# Mutating a minibinder against a bacterial ABM domain protein

The target was a bacterial ABM domain-containing protein, and its binding site spanned a helical stretch, a strand and the loop between them.

Target sequence: MIIVLATVESTTEDINNLHQAIVDMQTATIETEPGNISYTFTTEIANPSTMHIVEKWQSMDALKEHFTTPHMAAFQKAMAGYPPKSMDVKLYEVAQELPFPEM

Starting 93-residue minibinder: HRRRRVQRLVAAMLRLMRAAAENSDPDPERVLMMMREIQQRLDEMLEEFKEEGDDEQEVILMMAKNYFPRFIEYYLEKMRRRRRRRRRRRRHD

This is the structural model for those sequences.
């Protein structure tokens, strides 16, 4: 399992203008990509111009396939007029999911 | 060192895109030349990291490489609209 953690600095105006494109991207990813486990855009409660994008994928190949989809192309086109200030992306390969500890 | 090269290229790409989107550039031909240079660098680095098997840097470069051509299309359309508006104003004078 692969986890992607992306941090995107933008503006609240640009995020608001991209709202529907973001929703469409999430919906299409979750509903049409069998290698996707979860796919969520979030904003910080205290700093709504900062987005955190949290993704879980079955494999690296599944994540790479994601970039070839028609909904990715549509999302990239929608973003063209609203480039972010910065983007940081980290990938993590999950060794195991740990059990919840007994108290 | 090579991971920092990817970070610097993506940061340079984003700075150019923001400057061009804010309509503050005095020379659109120079901006387009800089965009083409960045696009060539993205293509070259993507192939380099595919051959080396560095999946994280390959994914970052795929993200940038997929996004940047869409911005170039946006910028070209923006410049075409500006030229049409300037021509209409001259016809009314």
């Amino acid at each position: 399992m692969i986890i992607v953690l992306a941090t995107v600095e933008s503006t609240t105006e640009d995020i608001n203008n991209l709202h529907q494109a973001i929703v469409d991207m999430q919906t299409a990813t979750i509903e049409t990509e069998p290698g996707n486990i979860s796919y969520t855009f979030t904003t910080e409660i205290a700093n709504p111009s900062t987005m955190h994008i949290v993704e879980k994928w079955q494999s690296m190949d599944a994540l790479k396939e994601h970039f070839t989809t028609p909904h990715m192309a549509a999302f990239q086109k929608a973003m063209a007029g609203y480039p972010p200030k910065s983007m940081d992306v980290k990938l993590y390969e999950v060794a195991q999911e740990l059990p919840f500890p007994e108290m | 060192h090579r991971r920092r090269r990817v970070q610097r290229l993506v940061a340079a790409m984003l700075r150019l895109m923001r400057a061009a989107a804010e309509n503050s550039d005095p020379d659109p031909e120079r901006v387009l030349m800089m965009m083409r240079e960045i696009q060539q660098r993205l293509d070259e680095m993507l192939e380099e990291f595919k051959e080396e098997g560095d999946d994280e840097q390959e994914v970052i470069l795929m993200m940038a490489k997929n996004y940047f051509p869409r911005f170039i299309e946006y910028y070209l359309e923006k410049m075409r609209r500006r030229r049409r508006r300037r021509r209409r104003r001259r016809r009314h004078d």

The binder's helix 3 lay against the target's helical residues from M60 to A80 and its strand residues M87, V89 and L91. Helix 1 met the target at P83 to S86, where the loop runs into the strand. All structures and binding effects here were computed rather than measured.

1. L14T changed a helix 1 leucine that rested against target P84 and S86. With this mutation, the binder was predicted to bind far less strongly than the starting design. The threonine made no lasting contact, binder R18 came off target P83, and binder E56 lost its hydrogen bond to the backbone of target L91. A short, polar, β-branched side chain probably could not fill the leucine's place.

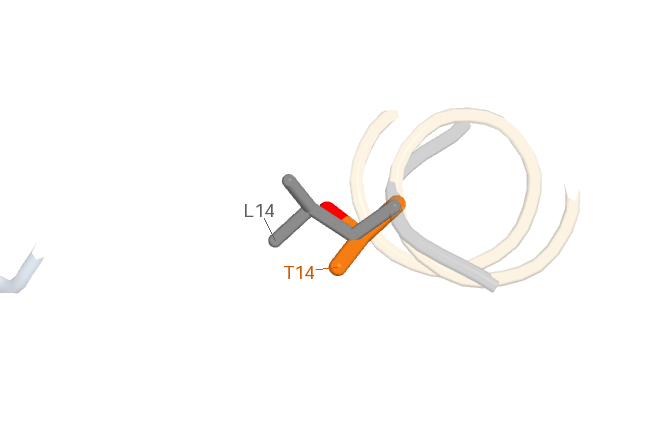
L14T, with the old binder laid onto the new pose, the old side chain gray and the new one orange; target residues, blue in close-ups, are too distant to be drawn here. Dashes in these pictures mark polar contacts in a single prediction; a bond that most other predictions lack is treated as absent in the text.

2. Y67E replaced a helix 3 tyrosine that touched target Q76 and M79 and hydrogen-bonded to the M79 backbone. The prediction was reduced binding. Glutamate kept only Q76. Binder R18 gained a hydrogen bond to the backbone of target P83 and binder F71 reached target A80, but these apparently did not make up for losing the ring and its hold on M79.

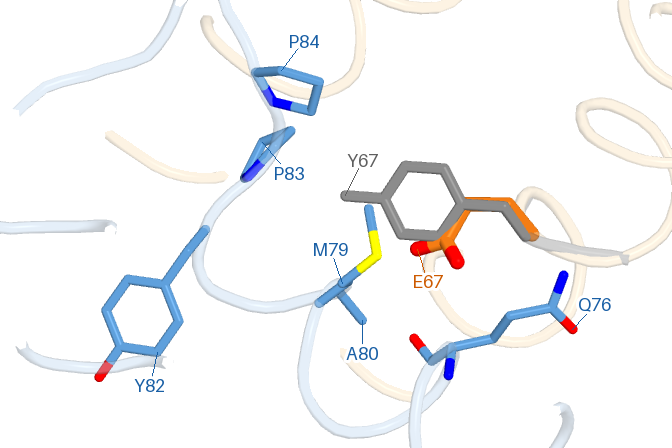
Y67E beside target Q76, M79, A80 and Y82 to P84.

3. M63L altered the helix 3 methionine lying against target F67, M87 and V89. The mutant's modelled grip was about the same as before, and the methionine stayed. Leucine touched only target F67, and binder V59 lost contact with target L63. A hydrophobic side chain against F67 seemed enough to break even.

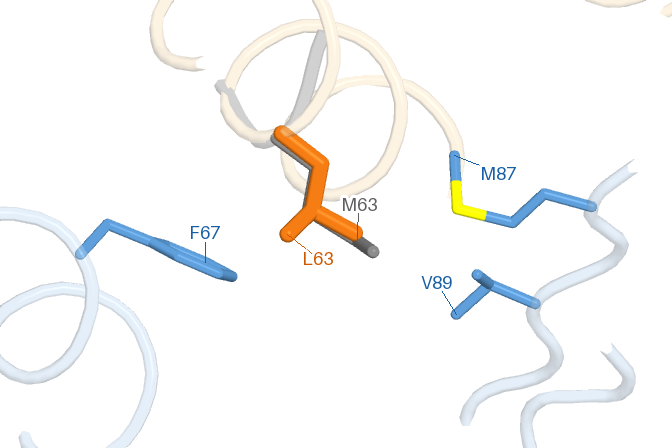
M63L with target F67, M87 and V89.

4. Y67N put a small amide in place of the tyrosine that engaged target Q76 and M79. This mutant was expected to bind less strongly. Like glutamate, asparagine kept Q76 and lost both the packing and the hydrogen bond at M79. Since a neutral replacement also suffered, the missing tyrosine was a likelier cause than charge alone.

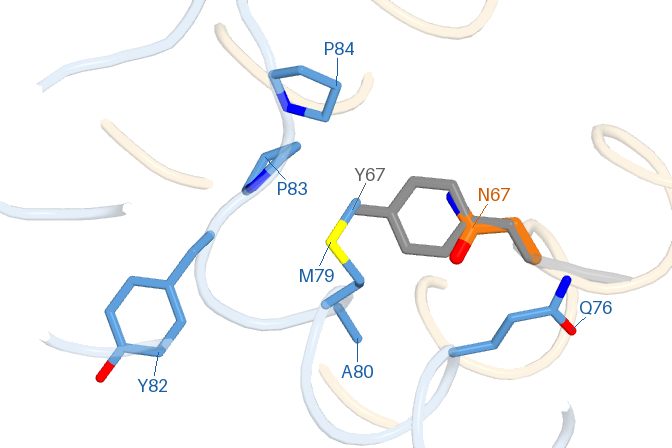
Y67N among target Q76, M79, A80 and Y82 to P84.

5. L14F enlarged the leucine next to target P84 and S86. The calculation showed essentially no effect on binding, and the mutation was not kept. Phenylalanine held target P84 and exchanged S86 for M87, while binder E56 lost its hydrogen bond to target L91. There appeared to be room for a larger hydrophobic group, though no net reward.

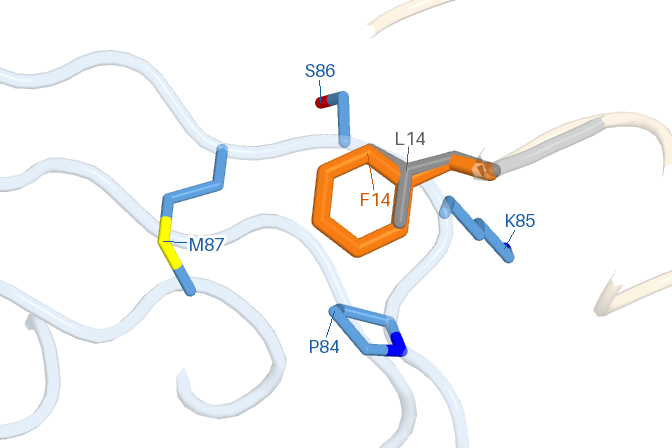
L14F against target P84, K85, S86 and M87.

6. V59A trimmed a helix 3 valine nestled among target L63, F67 and L91. The predicted grip was looser than that of the starting design. Alanine only grazed F67 and L91, probably leaving a gap in the hydrophobic patch where the target's helix and strand meet.

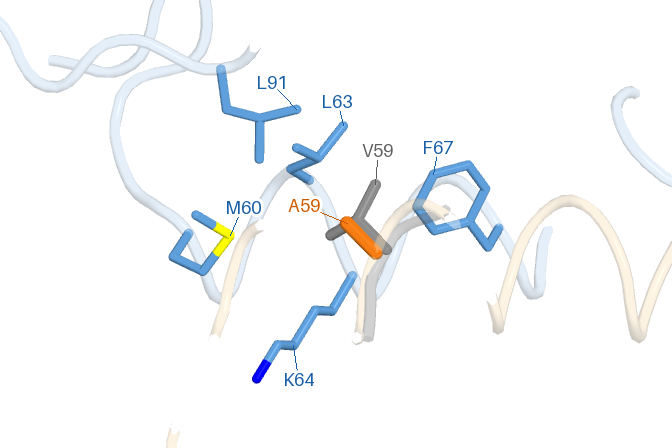
V59A with target M60, L63, K64, F67 and L91.

7. R2L replaced an arginine at the start of helix 1 that had no persistent contact with the target. So changed, the binder was predicted to bind less strongly. Leucine did not engage the target either, so the contacts did not explain the result.

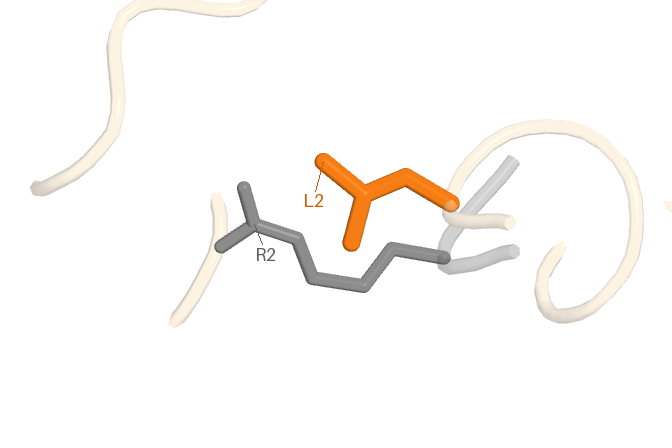
R2L, with no target residue near enough to draw.

8. M63H put an imidazole where methionine met target F67, M87 and V89. The computed effect was weaker binding. Histidine retained only F67, and binder N66 lost its hydrogen bond to that residue's backbone. Leucine had shed the same strand contacts at no clear cost, which suggested that histidine's polarity suited this greasy surface poorly.

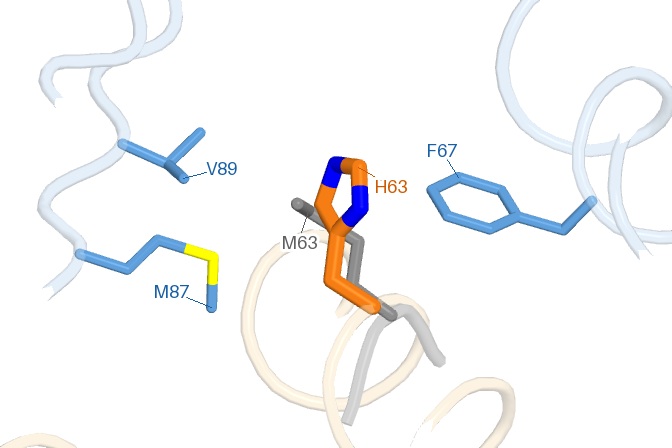
M63H beside target F67, M87 and V89.

9. M63F put a phenyl ring in place of the same methionine, against target F67, M87 and V89. The modelled grip was tighter, and this mutant became the best design so far. Phenylalanine kept target F67 and M87, gave up V89 and reached M72, Q76 and M79, while its own backbone hydrogen-bonded to Q76. Binder N66 again lost its hydrogen bond to target F67. The large nonpolar ring probably filled this methionine-rich hollow better than the other side chains had.

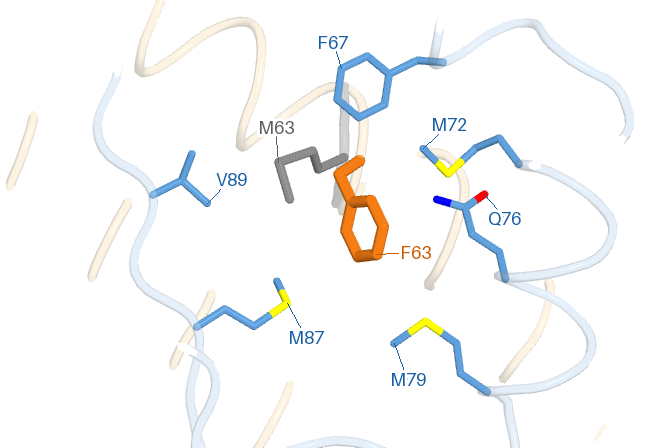
M63F among target F67, M72, Q76, M79, M87 and V89.

10. A19Y, made on top of M63F, enlarged a helix 1 alanine that had no stable target contact. The mutant was predicted to bind about as strongly as the best design so far, and alanine was retained. Tyrosine found no partner on the target either, so its bulk presumably lay outside the interface.

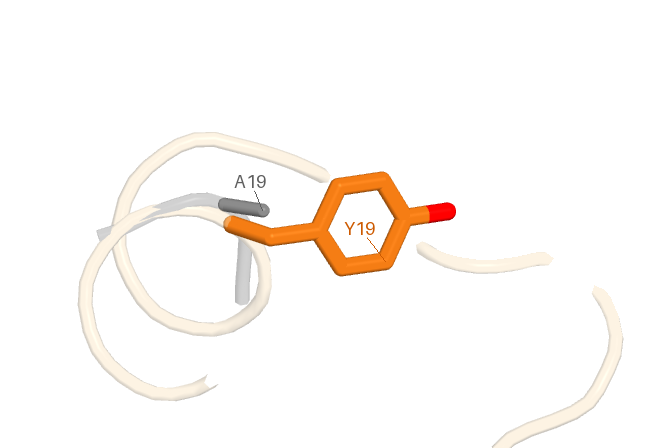
A19Y, with no target residue within drawing range.

11. N66G, also on the M63F background, removed a helix 3 side chain that now only brushed target F67 and Q76. The prediction was enhanced binding, making M63F/N66G the best design so far. Glycine just grazed Q76, while binder E58 added packing against its salt-bridge partner, target K64. Removing an asparagine that had already lost its hydrogen bond may have let the helix settle more comfortably, although the contacts offered only thin evidence.

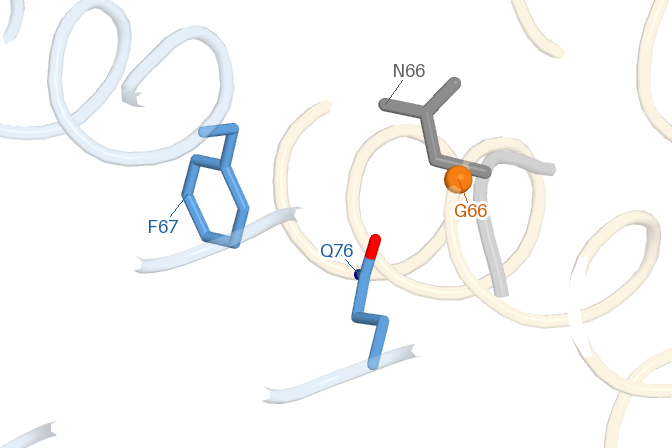
N66G next to target F67 and Q76.

12. F68I changed a helix 3 phenylalanine that did not consistently touch the target. The computed grip was much like that of M63F/N66G, and the mutation was left behind. Isoleucine also stayed clear of the target. Binder F71 came against target A80, apparently to little effect.

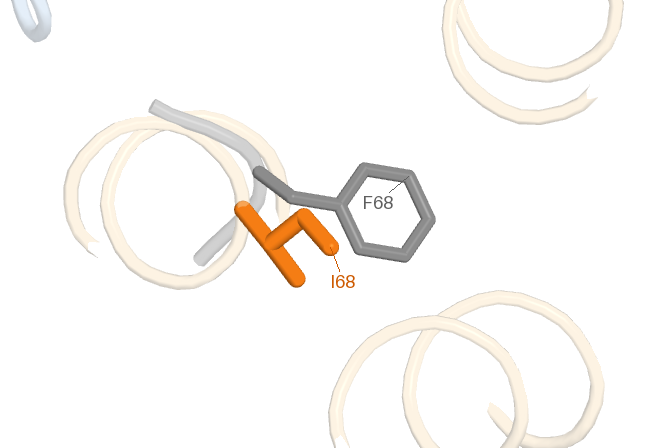
F68I, with no target residue close enough to show.

13. E56Y replaced a helix 3 glutamate that lay along target K90 and L91 and hydrogen-bonded to the L91 backbone. With tyrosine there, the binder was expected to bind far less strongly. The ring still touched L91, but the hydrogen bond and the K90 contact were gone. Binder I60 also left target V89, although binder D55 gained packing on target K64. The carboxylate probably pinned this part of the helix to the strand in a way the bulky ring could not.

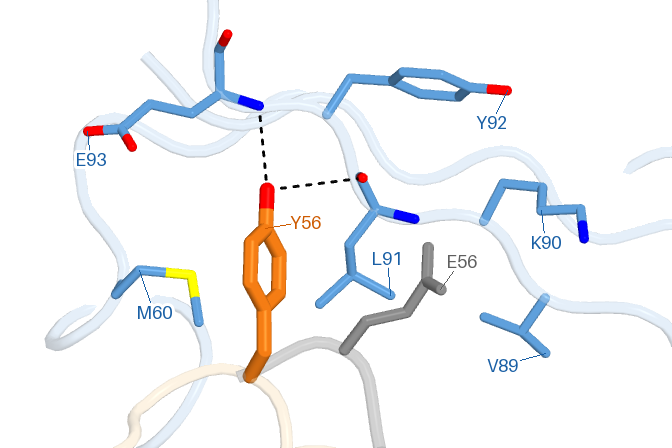
E56Y with target M60 and V89 to E93.

14. Y74F removed the hydroxyl from a helix 3 tyrosine resting on target A80 and G81. Predicted binding hardly changed, and the tyrosine stayed. Phenylalanine kept both neighbours, though binder E58 lost its packing on target K64. The ring seemed sufficient for this contact.

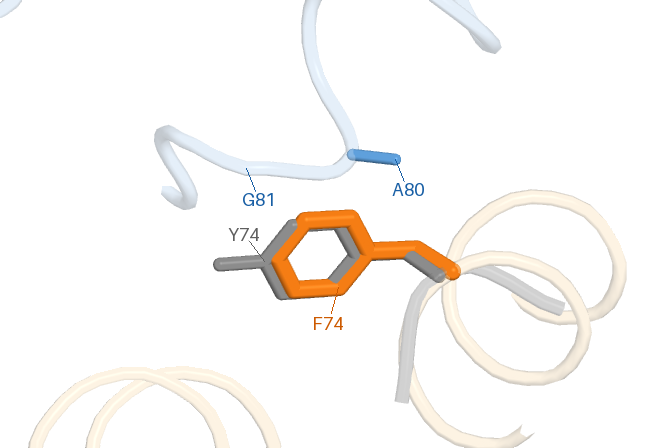
Y74F against target A80 and G81.

15. L14V shortened the leucine that, in the best design so far, touched target P84, S86 and M87. The mutant's modelled grip was looser. Valine met only target K85, and binder E56 slipped off target K90. Together with the threonine and phenylalanine mutants, this suggested that the position needed enough hydrophobic reach to cover P84, which neither short, β-branched residue supplied.

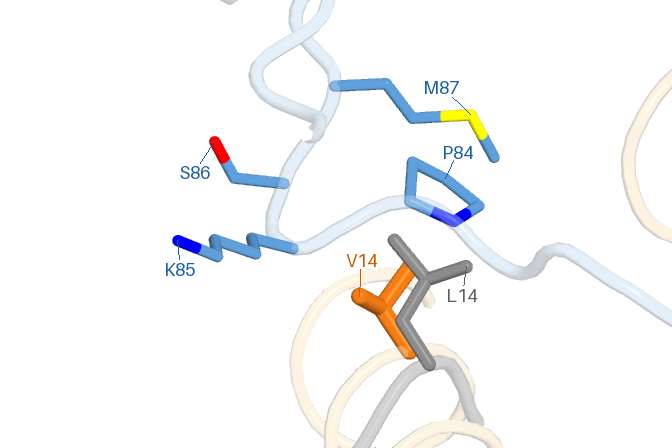
L14V beside target P84, K85, S86 and M87.

16. M17I introduced a branched side chain where a helix 1 methionine leaned on target P83. This binder was predicted to bind less strongly. Isoleucine still touched P83, and binder Y67 and F71 reached target P84 and A80 respectively, while binder E56 lost target K90. These mixed changes gave no clear explanation, though β-branching may have altered how the helix sat on the loop.

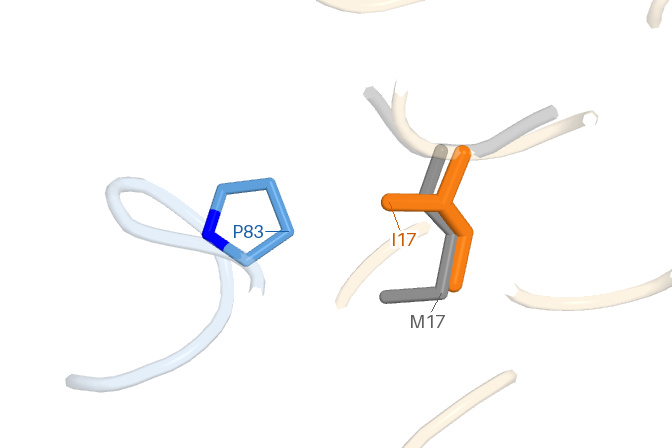
M17I with target P83.

17. M17Q exchanged that methionine on target P83 for a polar residue of similar length. The calculation indicated reduced binding. Glutamine kept the P83 contact, so no lost partner accounted for the drop. Taken with isoleucine, it hinted that the proline ring was best matched by a side chain both flexible and nonpolar.

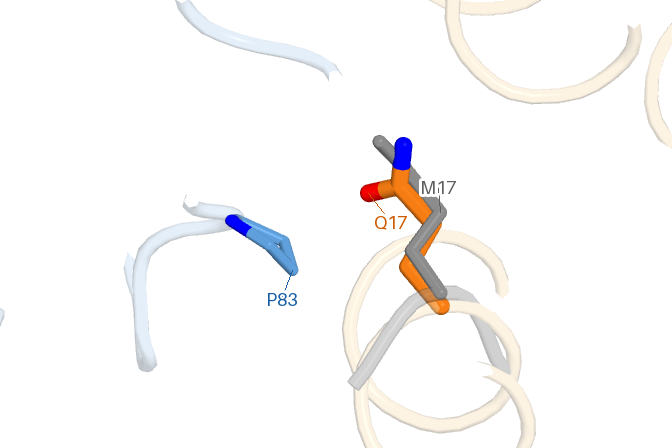
M17Q with target P83.

The best design overall was M63F/N66G. It was predicted to bind far more strongly than the starting design, and its interface was modelled with confidence.

Final sequence: HRRRRVQRLVAAMLRLMRAAAENSDPDPERVLMMMREIQQRLDEMLEEFKEEGDDEQEVILMFAKGYFPRFIEYYLEKMRRRRRRRRRRRRHD

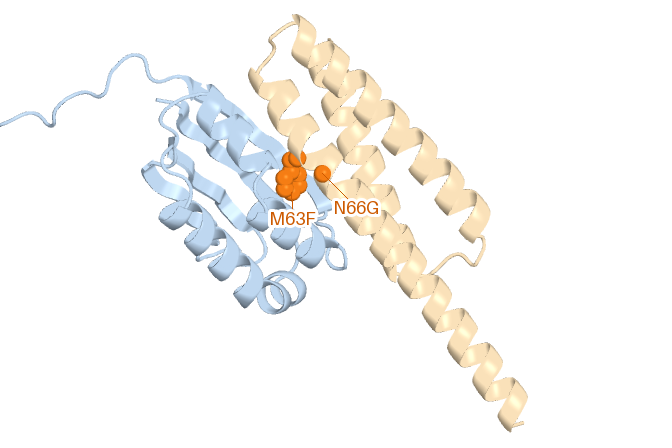
The whole final complex, with the target pale blue, the binder pale orange and the M63F/N66G positions as orange spheres.

For this target, the predictions favored a hydrophobic core on binder helix 3. It comprised V59 against target L63, F67 and L91, phenylalanine at 63 among the target's methionines, and Y67 packing against and hydrogen-bonding to target M79. Alongside that phenylalanine, glycine was preferred to asparagine at binder position 66. Acidic residues flanked the core, with binder E56 bonded to the backbone of target L91, and binder D55 and E58, neither of them mutated, paired with target K64. On helix 1, the target's prolines were best served by leucine or phenylalanine at 14 and methionine at 17, while either tyrosine or phenylalanine sufficed at 74 on helix 3.

The binder changes that the predictions disfavored were β-branched residues at 14 or 17, polar replacements at 14, 17 or 63, smaller polar residues at 67, alanine at 59 and tyrosine at 56. Leucine at 2 was also disfavored, for no reason visible at the interface.